Side-chain swaps in an antibody Fv designed against a HicA toxin

The target is a HicA-family addiction module toxin from the Parcubacteria group: MKPAEMLRVLLKAGFVIIRTRGSHILLRHPVTKRATTVLMHSGDLYRRTIANTLKQAGLPVKEFLRLLKH

The starting Fv, with VH and VL each numbered sequentially, is: VH: QVQLVQSGAEVKKPGSSVKVSCKASGGFFSRQLTSWVRQAPGQGLEWMGGIYPGFGIINYAQKFQGRVTITADESTSTAYMELSSLRSEDTAVYYCARGDNLDDDDDYYYYYALDIWGQGTTVTVSS VL: QSALTQPASVSASPGQSITISCTGTSSSDIDYDYVSWYQQHPGKAPKLLIFDVNKRPSGVSHRFSGSKSGNTASLTISGLQAEDEADYYCSSVASYNKIVFGTGTKVTVL

This is the structural model for those sequences.
């Protein structure tokens, strides 16, 4: 999956973009207070990177897959 | 210094559309947000939406969903806001605004902290 | 109706300090760690005074300070001067990548 797809899922999950530095986008959920970072690059995300992003976001894999379907 | 220069004032009839432009004179970075904010006479600031062109992200306030279209042309460093089905309550000053590097110690560009504003575009909707 | 409520007006004499509140509802999805404050003089665009609750952009007077507690952010103007007479707005972020402005406060210097 590409970084832009992950960004889209996080926005659908209620995260907001707080700030950027270079290709790094910081997102935070206003209710849960969890934060995660997406690095915007041209390649696909590594499986570990996807897992770490979801863990930091507190986004269960089941919910991630549901949001990705749209 | 980055400056945002907006198109001139417009007088419109109810039911028509208006398209306001916002050009960055010092350059336009694809990873910078441009927000649109309006202010009716004697009223407060109202966020309409924003565009983050480099990531293809466009967000609209719920109130304007379906009537507002926000676009950007990176080649001319220009953002656009189009509001359709105009009514008299759409009479306002329309601003574009963006965040820039606010802290000399880092290279962060802020989405929600708008430190650069255009001069405003007055749109008057009357019959 | 705005999710961020401010007092409609505040007044004080030169040299005094004032505090402007910016309060969300308990059910609001506002992120109170990312509150900004703006000053607006008549006929002018807003000017950013405070971001990230309590940080000043370069060139903003140290007379302006910000704080928060719970779902309330506050702007304090110390050593009030005639040029501080303006409208003041808070703002923050909400779920689904939205920006919300407060209802606005007119500051009058007596």
């Amino acid at each position: 999956m590409k970084p832009a797809e992950m960004l889209r899922v996080l926005l659908k999950a209620g995260f907001v973009i707080i700030r950027t530095r270079g290709s790094h986008i910081l997102l935070r959920h206003p209710v849960t207070k969890r934060a995660t970072t997406v690095l915007m690059h041209s390649g696909d995300l590594y499986r570990r990177t996807i897992a770490n992003t979801l863990k930091q976001a507190g986004l269960p894999v089941k919910e991630f897959l549901r949001l990705l379907k749209h | 210094q980055v400056q945002l220069v907006q198109s001139g004032a417009e007088v419109k009839k109810p039911g028509s559309s208006v398209k306001v432009s916002c050009k960055a004179s010092g350059g336009f970075f694809s990873r910078q947000l441009t927000s649109w904010v309006r202010q009716a006479p004697g009223q407060g600031l109202e966020w309409m939406g924003g565009i983050y062109p480099g990531f293809g992200i466009i967000n609209y306030a719920q109130k304007f969903q379906g009537r507002v279209t926000i676009t950007a042309d990176e080649s001319t460093s220009t953002a656009y806001m189009e509001l359709s089905s105009l009514r008299s309550e759409d009479t306002a000053v329309y601003y574009c605004a963006r965040g820039d590097n606010l802290d000399d110690d880092d290279d962060y560009y802020y989405y929600y902290a708008l430190d650069i504003w255009g001069q405003g575009t007055t749109v008057t909707v009357s019959s | 109706q705005s999710a961020l409520t401010q007092p409609a007006s505040v007044s004080a004499s030169p040299g005094q300090s004032i505090t402007i509140s910016c309060t969300g509802t308990s059910s609001s999805d506002i992120d109170y760690d990312y509150v900004s404050w703006y000053q607006q003089h008549p006929g002018k665009a807003p000017k950013l005074l405070i971001f990230d609750v309590n940080k000043r952009p370069s060139g903003v007077s140290h007379r302006f300070s910000g704080s928060k507690s719970g779902n309330t952010a506050s702007l304090t103007i110390s050593g009030l001067q005639a040029e501080d007479e303006a409208d003041y707005y808070c703002s923050s972020v909400a779920s689904y990548n939205k920006i919300v402005f407060g209802t606005g406060t007119k500051v009058t210097v007596l």

All structures and effects described here are predictions from a structural model, and none has been checked by experiment.

1. VH Y111->F / VL S95->V improves predicted binding over the starting Fv. In CDR-H3, VH F111 keeps the tyrosine's contact with target I17 and its backbone hydrogen bond to I18, and also reaches V16. In CDR-L3, VL V95 rests against target P30, which the serine only grazes. VL Y96 gains a backbone hydrogen bond to target G14, while VH Y52 lets go of target T20. Both swaps remove a hydroxyl near nonpolar target residues, which may explain the gain. This mutant becomes the parent.

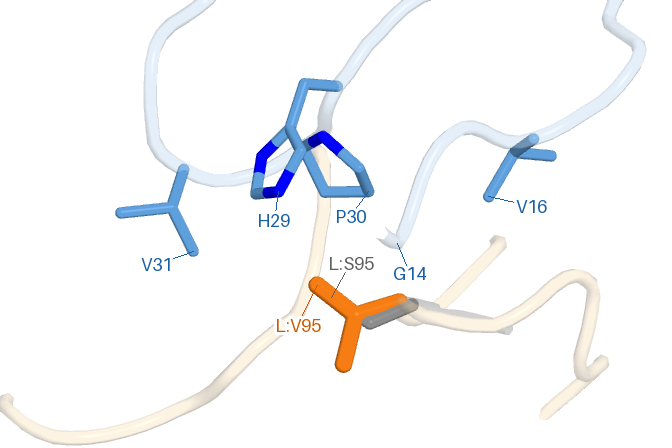
VL S95->V near target G14, V16 and P30, with the old side chain gray, the new one orange and target residues blue. Only one of the repeated predictions is pictured each time, with dashes for its possible hydrogen bonds; the discussion ignores those that don't recur across predictions.

2. VH Y108->E / VL I30->V is predicted to bind better than the parent. VH Y108 lies against target R19 and R21, whereas the glutamate forms salt bridges with both. Nearby, VH D105 gains a salt bridge to target R21, and VH D107 hydrogen-bonds to the backbone of target G22. VL position 30 stays marginal, so charge pairing along this basic strand is the likelier cause. Both swaps pass into the new parent.

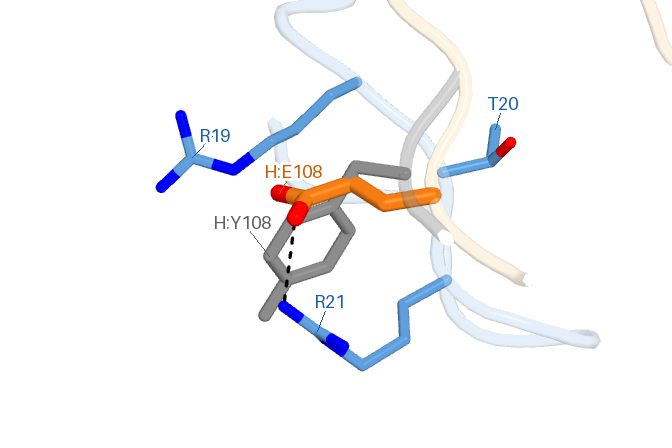
VH Y108->E beside target R19, T20 and R21.

3. With VH R31->K / VH F55->T / VH I57->L / VH D105->L, predicted binding is reduced. VH T55 hardly reaches target M40, where the phenylalanine rests, and VH L105 cannot keep the salt bridge to target R21. VH L57 adds target R8 to the existing contacts with L7 and L11, and VH position 31 remains peripheral. VL Y96 also disengages from target K12 and G14. Any of these losses could contribute, and the parent is kept.

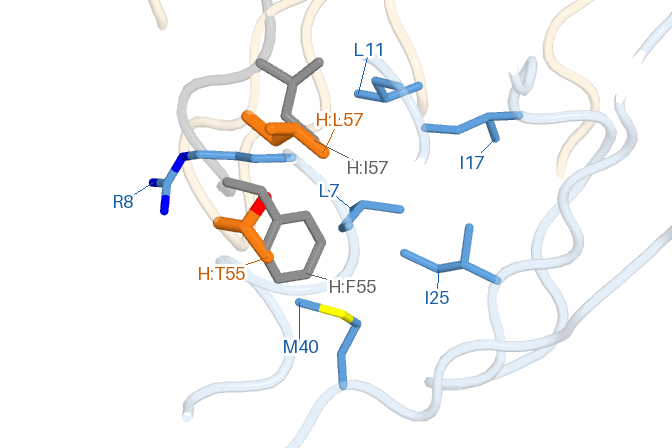
VH I57->L / VH F55->T with target L7, R8, L11 and M40.

4. VH P53->A / VH L102->Y is expected to hurt binding. Neither position, in CDR-H2 and CDR-H3 respectively, touches the target steadily before or after, so the contacts do not explain the result. The swaps are dropped.

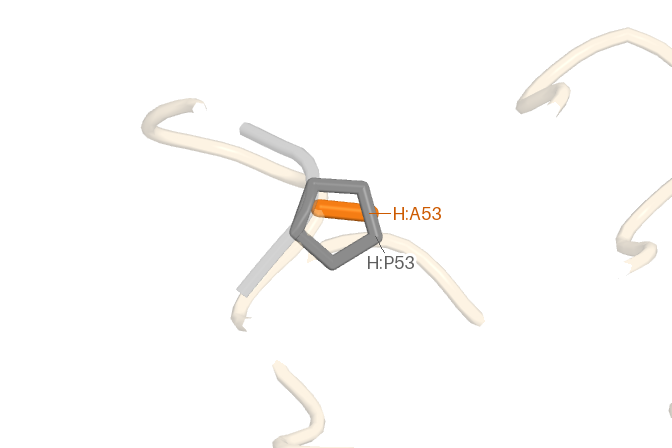
VH P53->A, with no target residue close enough to draw.

5. VH F28->S / VH L33->G leaves predicted binding essentially unchanged. Both CDR-H1 side chains shrink considerably, but neither position has a lasting target contact, which may be why this is tolerated. VH F55 picks up target T20 without evident benefit, and the parent stands.

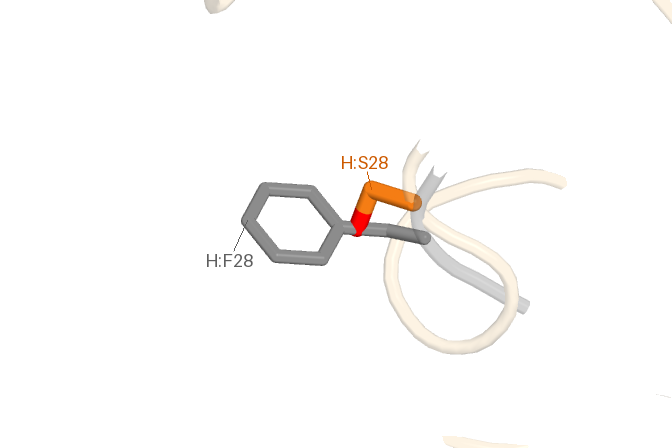
VH F28->S, with no target residue within drawing range.

6. VH Y112->R / VL Y32->I / VL D33->S / VL Y96->G is predicted to bind far worse. VL S33 gives up the aspartate's salt bridge to target R28. VL G96 loses the tyrosine's contacts with target K12 and G14, including the backbone hydrogen bond to G14. VH R112 stays against target I18 and adds a hydrogen bond to its backbone, while VL I32 loses only a glancing contact with target K33. The losses at VL 33 and 96 are the most plausible causes. No swap is retained.

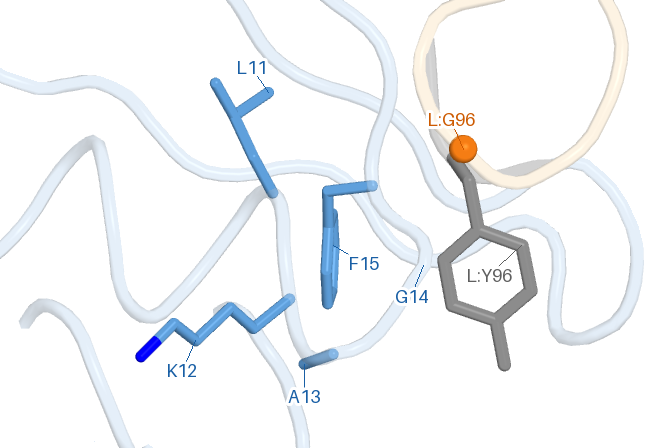
VL Y96->G beside target residues L11 to F15.

7. VH F55->M / VL A94->Y is predicted to diminish binding sharply. VH M55 meets target M40 as the phenylalanine does, and VL Y94, like the alanine, only brushes target V16 and P30. VL N-terminal to these sites, in CDR-L1, D29 loses target V31. Such modest changes do not account for so large a drop, although a bulky tyrosine might distort CDR-L3. The parent is kept.

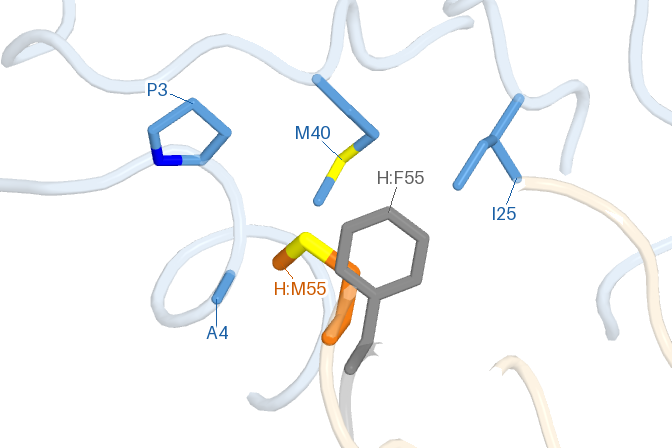
VH F55->M with target P3, A4, I25 and M40.

8. VH F28->S / VL D29->N / VL V93->P / VL K98->R is predicted to boost binding. VL N29 and VL P93 preserve the contacts with target V31 and V16, respectively, while VH 28 and VL 98 remain out of steady contact. VL D31 loses its salt bridge to target K33. The contacts thus offer no clear reason for the gain; proline may stiffen CDR-L3, but its effect is not isolated. All four swaps enter the parent.

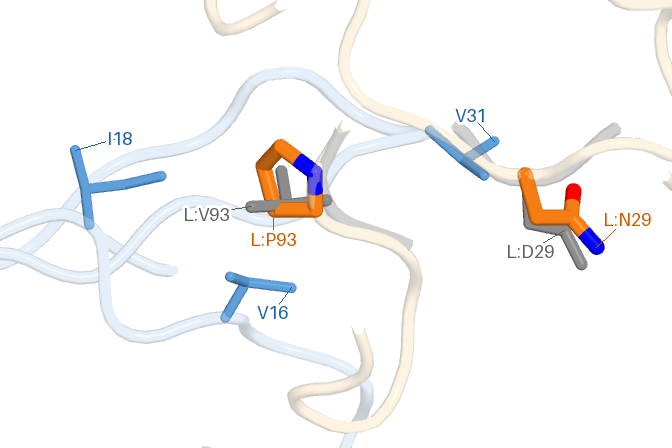
VL V93->P / VL D29->N with target V16, I18 and V31.

9. For VH Y52->V / VH Y112->T, predicted binding is about the same. VH position 52 has no steady contact in either parent or mutant, and VH T112 still sits against target I18, suggesting that this contact needs no aromatic ring. VH F55 gains target T20. The mutant is not carried forward.

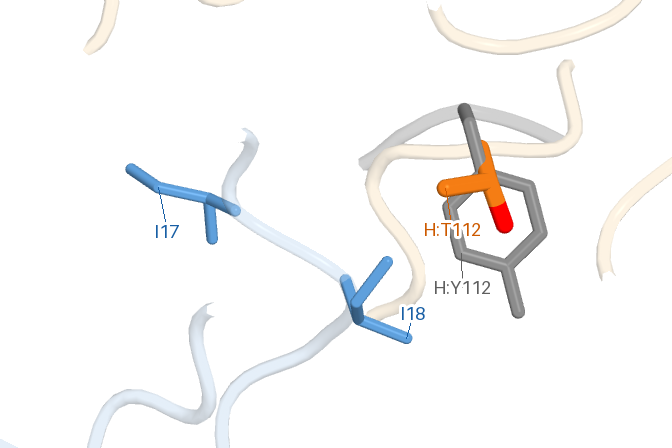
VH Y112->T next to target I17 and I18.

10. VH P53->A / VH D104->P is less likely to bind, by the model. Neither site engages the target before or after. Since this mutant shares VH P53->A with mutant 4 and both fare worse, the proline may help shape CDR-H2, though each has another swap that could be responsible. The parent stays.

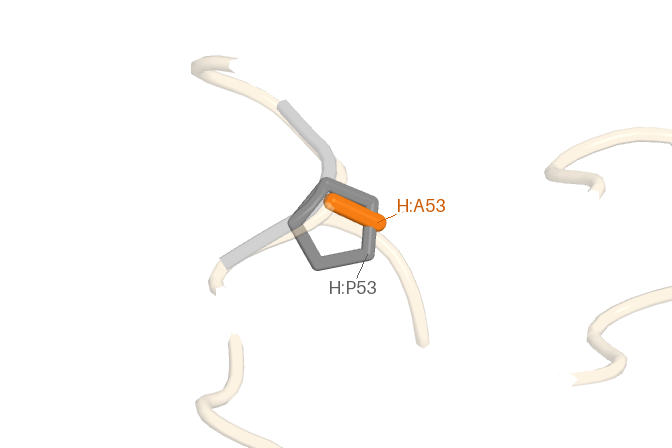
VH P53->A, shown without target residues because none lies close by.

11. VH T34->I / VL I99->L has little effect on predicted binding. These CDR-H1 and CDR-L3 positions make no stable target contact with either side chain. VH F111 slips away from target I17 at no apparent cost, and neither swap is adopted.

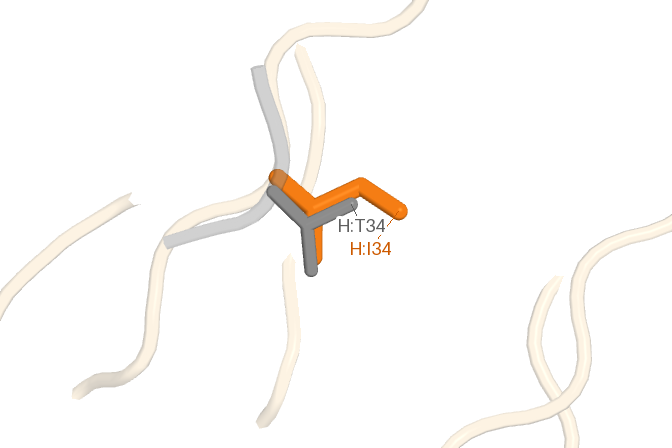
VH T34->I, with no target residue near enough to show.

12. VH F111->L / VH Y112->T is predicted to bind about as well as the parent. VH L111 keeps the contact with target I17 and the backbone hydrogen bond to I18, and trades side-chain contact with target T20 for I18 and R19. VH T112 again holds target I18. Backbone pairing with this strand may matter more than aromatic side chains do. The parent is retained.

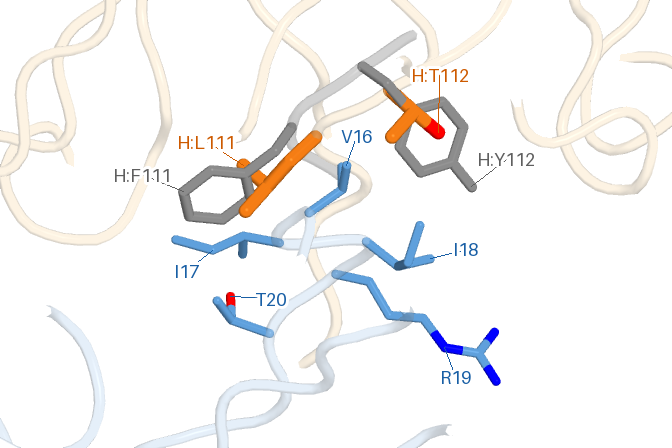
VH F111->L / VH Y112->T along target residues V16 to T20.

13. VH N59->L / VL A94->V reduces predicted binding. Before and after, VH 59 only skims target L11, and VL 94 only skims target V16 and P30. VL N97 loses its backbone hydrogen bond to target F15, although VL D31 regains the salt bridge to target K33. Together with mutant 7, this hints that enlarging VL A94 disturbs CDR-L3. Both swaps are discarded.

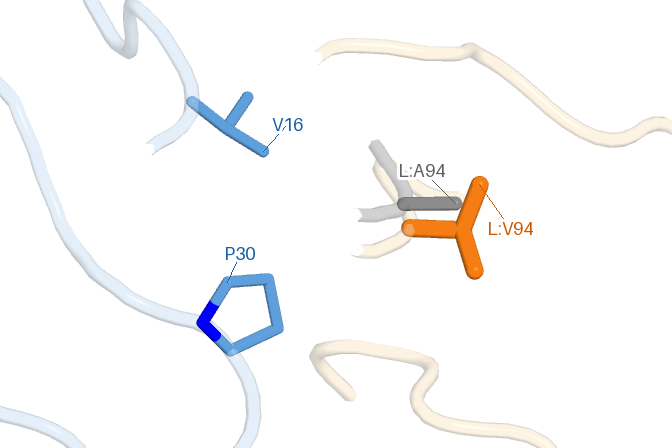
VL A94->V near target V16 and P30.

14. VH Y112->W / VL N29->M is predicted to bind worse. VH W112 extends the tyrosine's contact with target I18 to V16 and I17, and hydrogen-bonds to the I17 backbone. VL M29 keeps target V31. However, the backbone bond between VL N97 and target F15 is lost, so the larger ring may gain its contacts at the expense of CDR-L3. The parent stands.

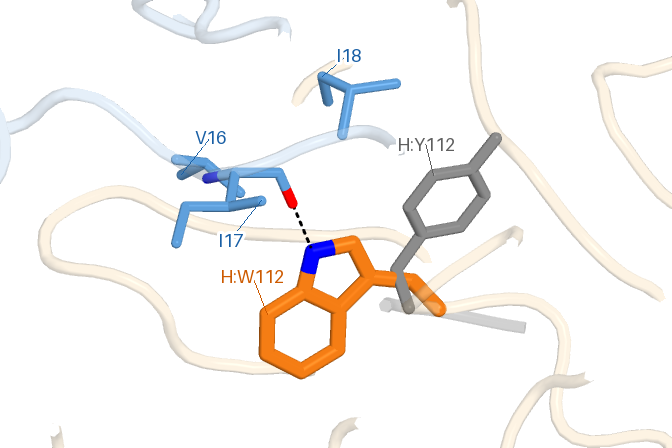
VH Y112->W against target V16, I17 and I18.

15. VH E108->W / VH Y109->L makes no appreciable difference to predicted binding. VH W108 lies along target R19, T20 and R21 in place of the glutamate's salt bridges, and VH L109 keeps the backbone hydrogen bond to target T20. The links from VH D105 to target R21 and from VH D107 to target G22 disappear. Broad contact between the indole and the arginines may offset these losses, so an acid does not appear essential here. The parent is unchanged.

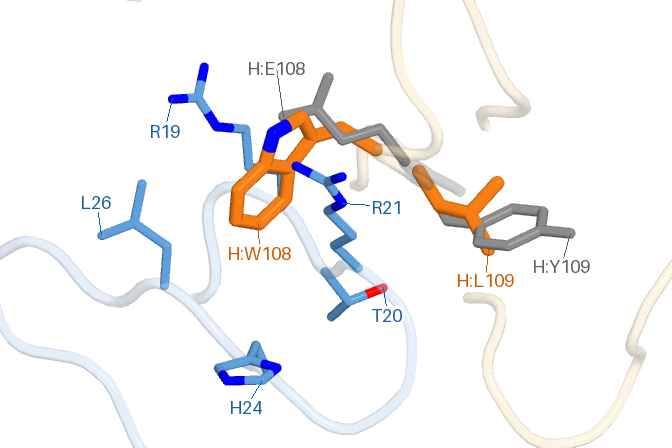
VH E108->W / VH Y109->L with target R19, T20, R21, H24 and L26.

16. With VL D31->L / VL D33->E, predicted binding is greatly reduced. VL L31 still touches target R28 and P30 and adds V16, but forfeits the salt bridge to R28; VL E33 keeps its own. VL N29, P93 and Y96 lose target V31, V16 and K12, respectively. New contacts, including a hydrogen bond from VL Y34 to target R28, do not compensate. Removing the charge at VL 31 plausibly unsettles the light chain, though the longer acid at VL 33 may contribute. Neither swap is kept.

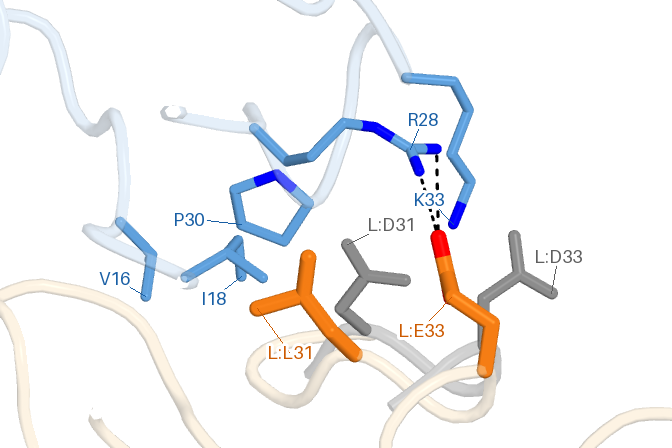
VL D31->L / VL D33->E with target V16, R28, P30 and K33.

17. VL D31->W / VL Y96->N is far less likely to bind, by the model. VL W31 meets target V16 and P30 but abandons R28, and VL N96 retains none of the tyrosine's hold on target K12 and G14. VL N29, P93 and V95 also lose their contacts, while VH Y52 gains target T20 and VL Y34 hydrogen-bonds to target R28. Both CDR-L1 and CDR-L3 appear to loosen, and the parent is kept.

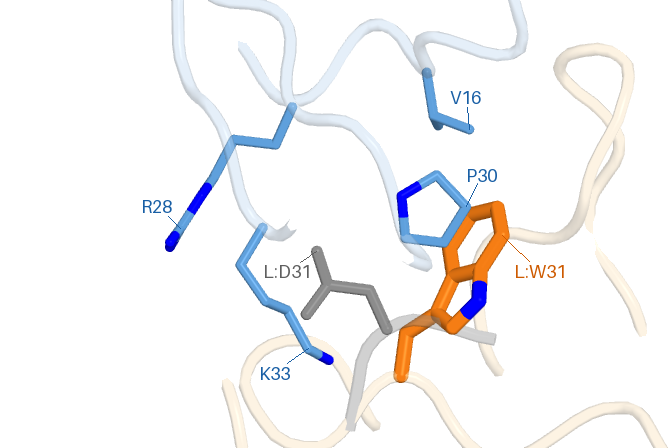
VL D31->W near target V16, R28, P30 and K33.

18. VL V95->W / VL Y96->N is expected to hurt binding severely. VL W95 touches target G14 instead of P30. VL N96 only grazes the target, losing the tyrosine's contact with K12 and backbone bond to G14, and VL N97 loses its backbone bond to target F15. Gains elsewhere, including a salt bridge from VL D31 to target K33, do not make up for this. Every mutant lacking VL Y96 fares far worse, which implicates the tyrosine even though it is never swapped alone. The parent remains.

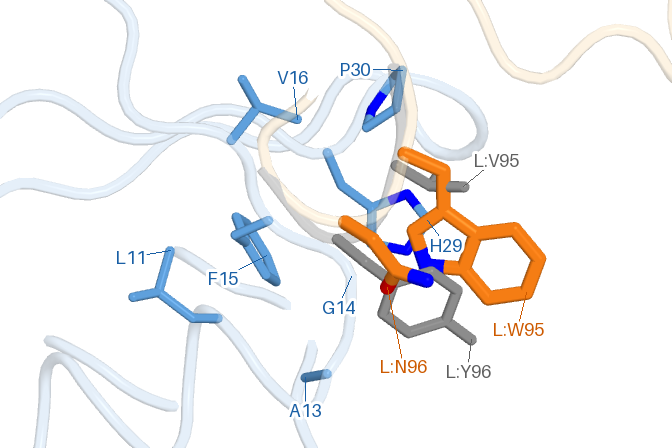
VL V95->W / VL Y96->N with target L11, G14, F15, V16 and P30.

The best design overall is mutant 8, which carries VH F28->S / VH Y108->E / VH Y111->F / VL D29->N / VL I30->V / VL V93->P / VL S95->V / VL K98->R. It is predicted to bind far better than the starting Fv, with moderate confidence in the modelled interface. Its sequence is: VH: QVQLVQSGAEVKKPGSSVKVSCKASGGSFSRQLTSWVRQAPGQGLEWMGGIYPGFGIINYAQKFQGRVTITADESTSTAYMELSSLRSEDTAVYYCARGDNLDDDDDEYYFYALDIWGQGTTVTVSS VL: QSALTQPASVSASPGQSITISCTGTSSSNVDYDYVSWYQQHPGKAPKLLIFDVNKRPSGVSHRFSGSKSGNTASLTISGLQAEDEADYYCSSPAVYNRIVFGTGTKVTVL

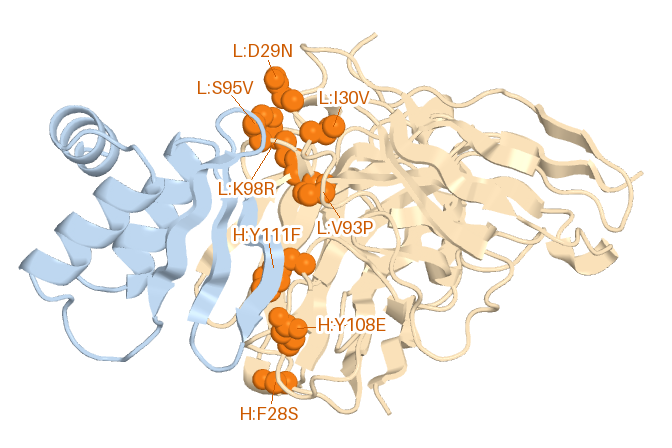
The whole final complex, with the target pale blue, the Fv pale orange and side chains that differ from the start as orange spheres.

The predictions favor a binder whose CDR-H3 pairs with the backbone of target I18 and T20, through VH 111 and 109. Side chains here have some latitude: leucine is tolerated at either position, and threonine at VH 112. Target R19 and R21 suit acids at VH 105 and 108, although a mutant with tryptophan at VH 108 does about as well. In CDR-H2, the favored residues are hydrophobic, with VH F55 on target M40 and VH I57 on target L7 and L11.

The light chain appears less forgiving. The predictions favor aspartates at VL 31 and 33 facing target R28, compact nonpolar residues at VL 93 and 95 against target V16 and P30, and VL Y96 and N97 bonded to the backbone of target G14 and F15. They argue against replacing VL Y96 with a small residue, making VL D31 hydrophobic, enlarging VL A94, or giving up VH P53 or F55. Because every mutant combines swaps, these preferences for individual positions remain inferences.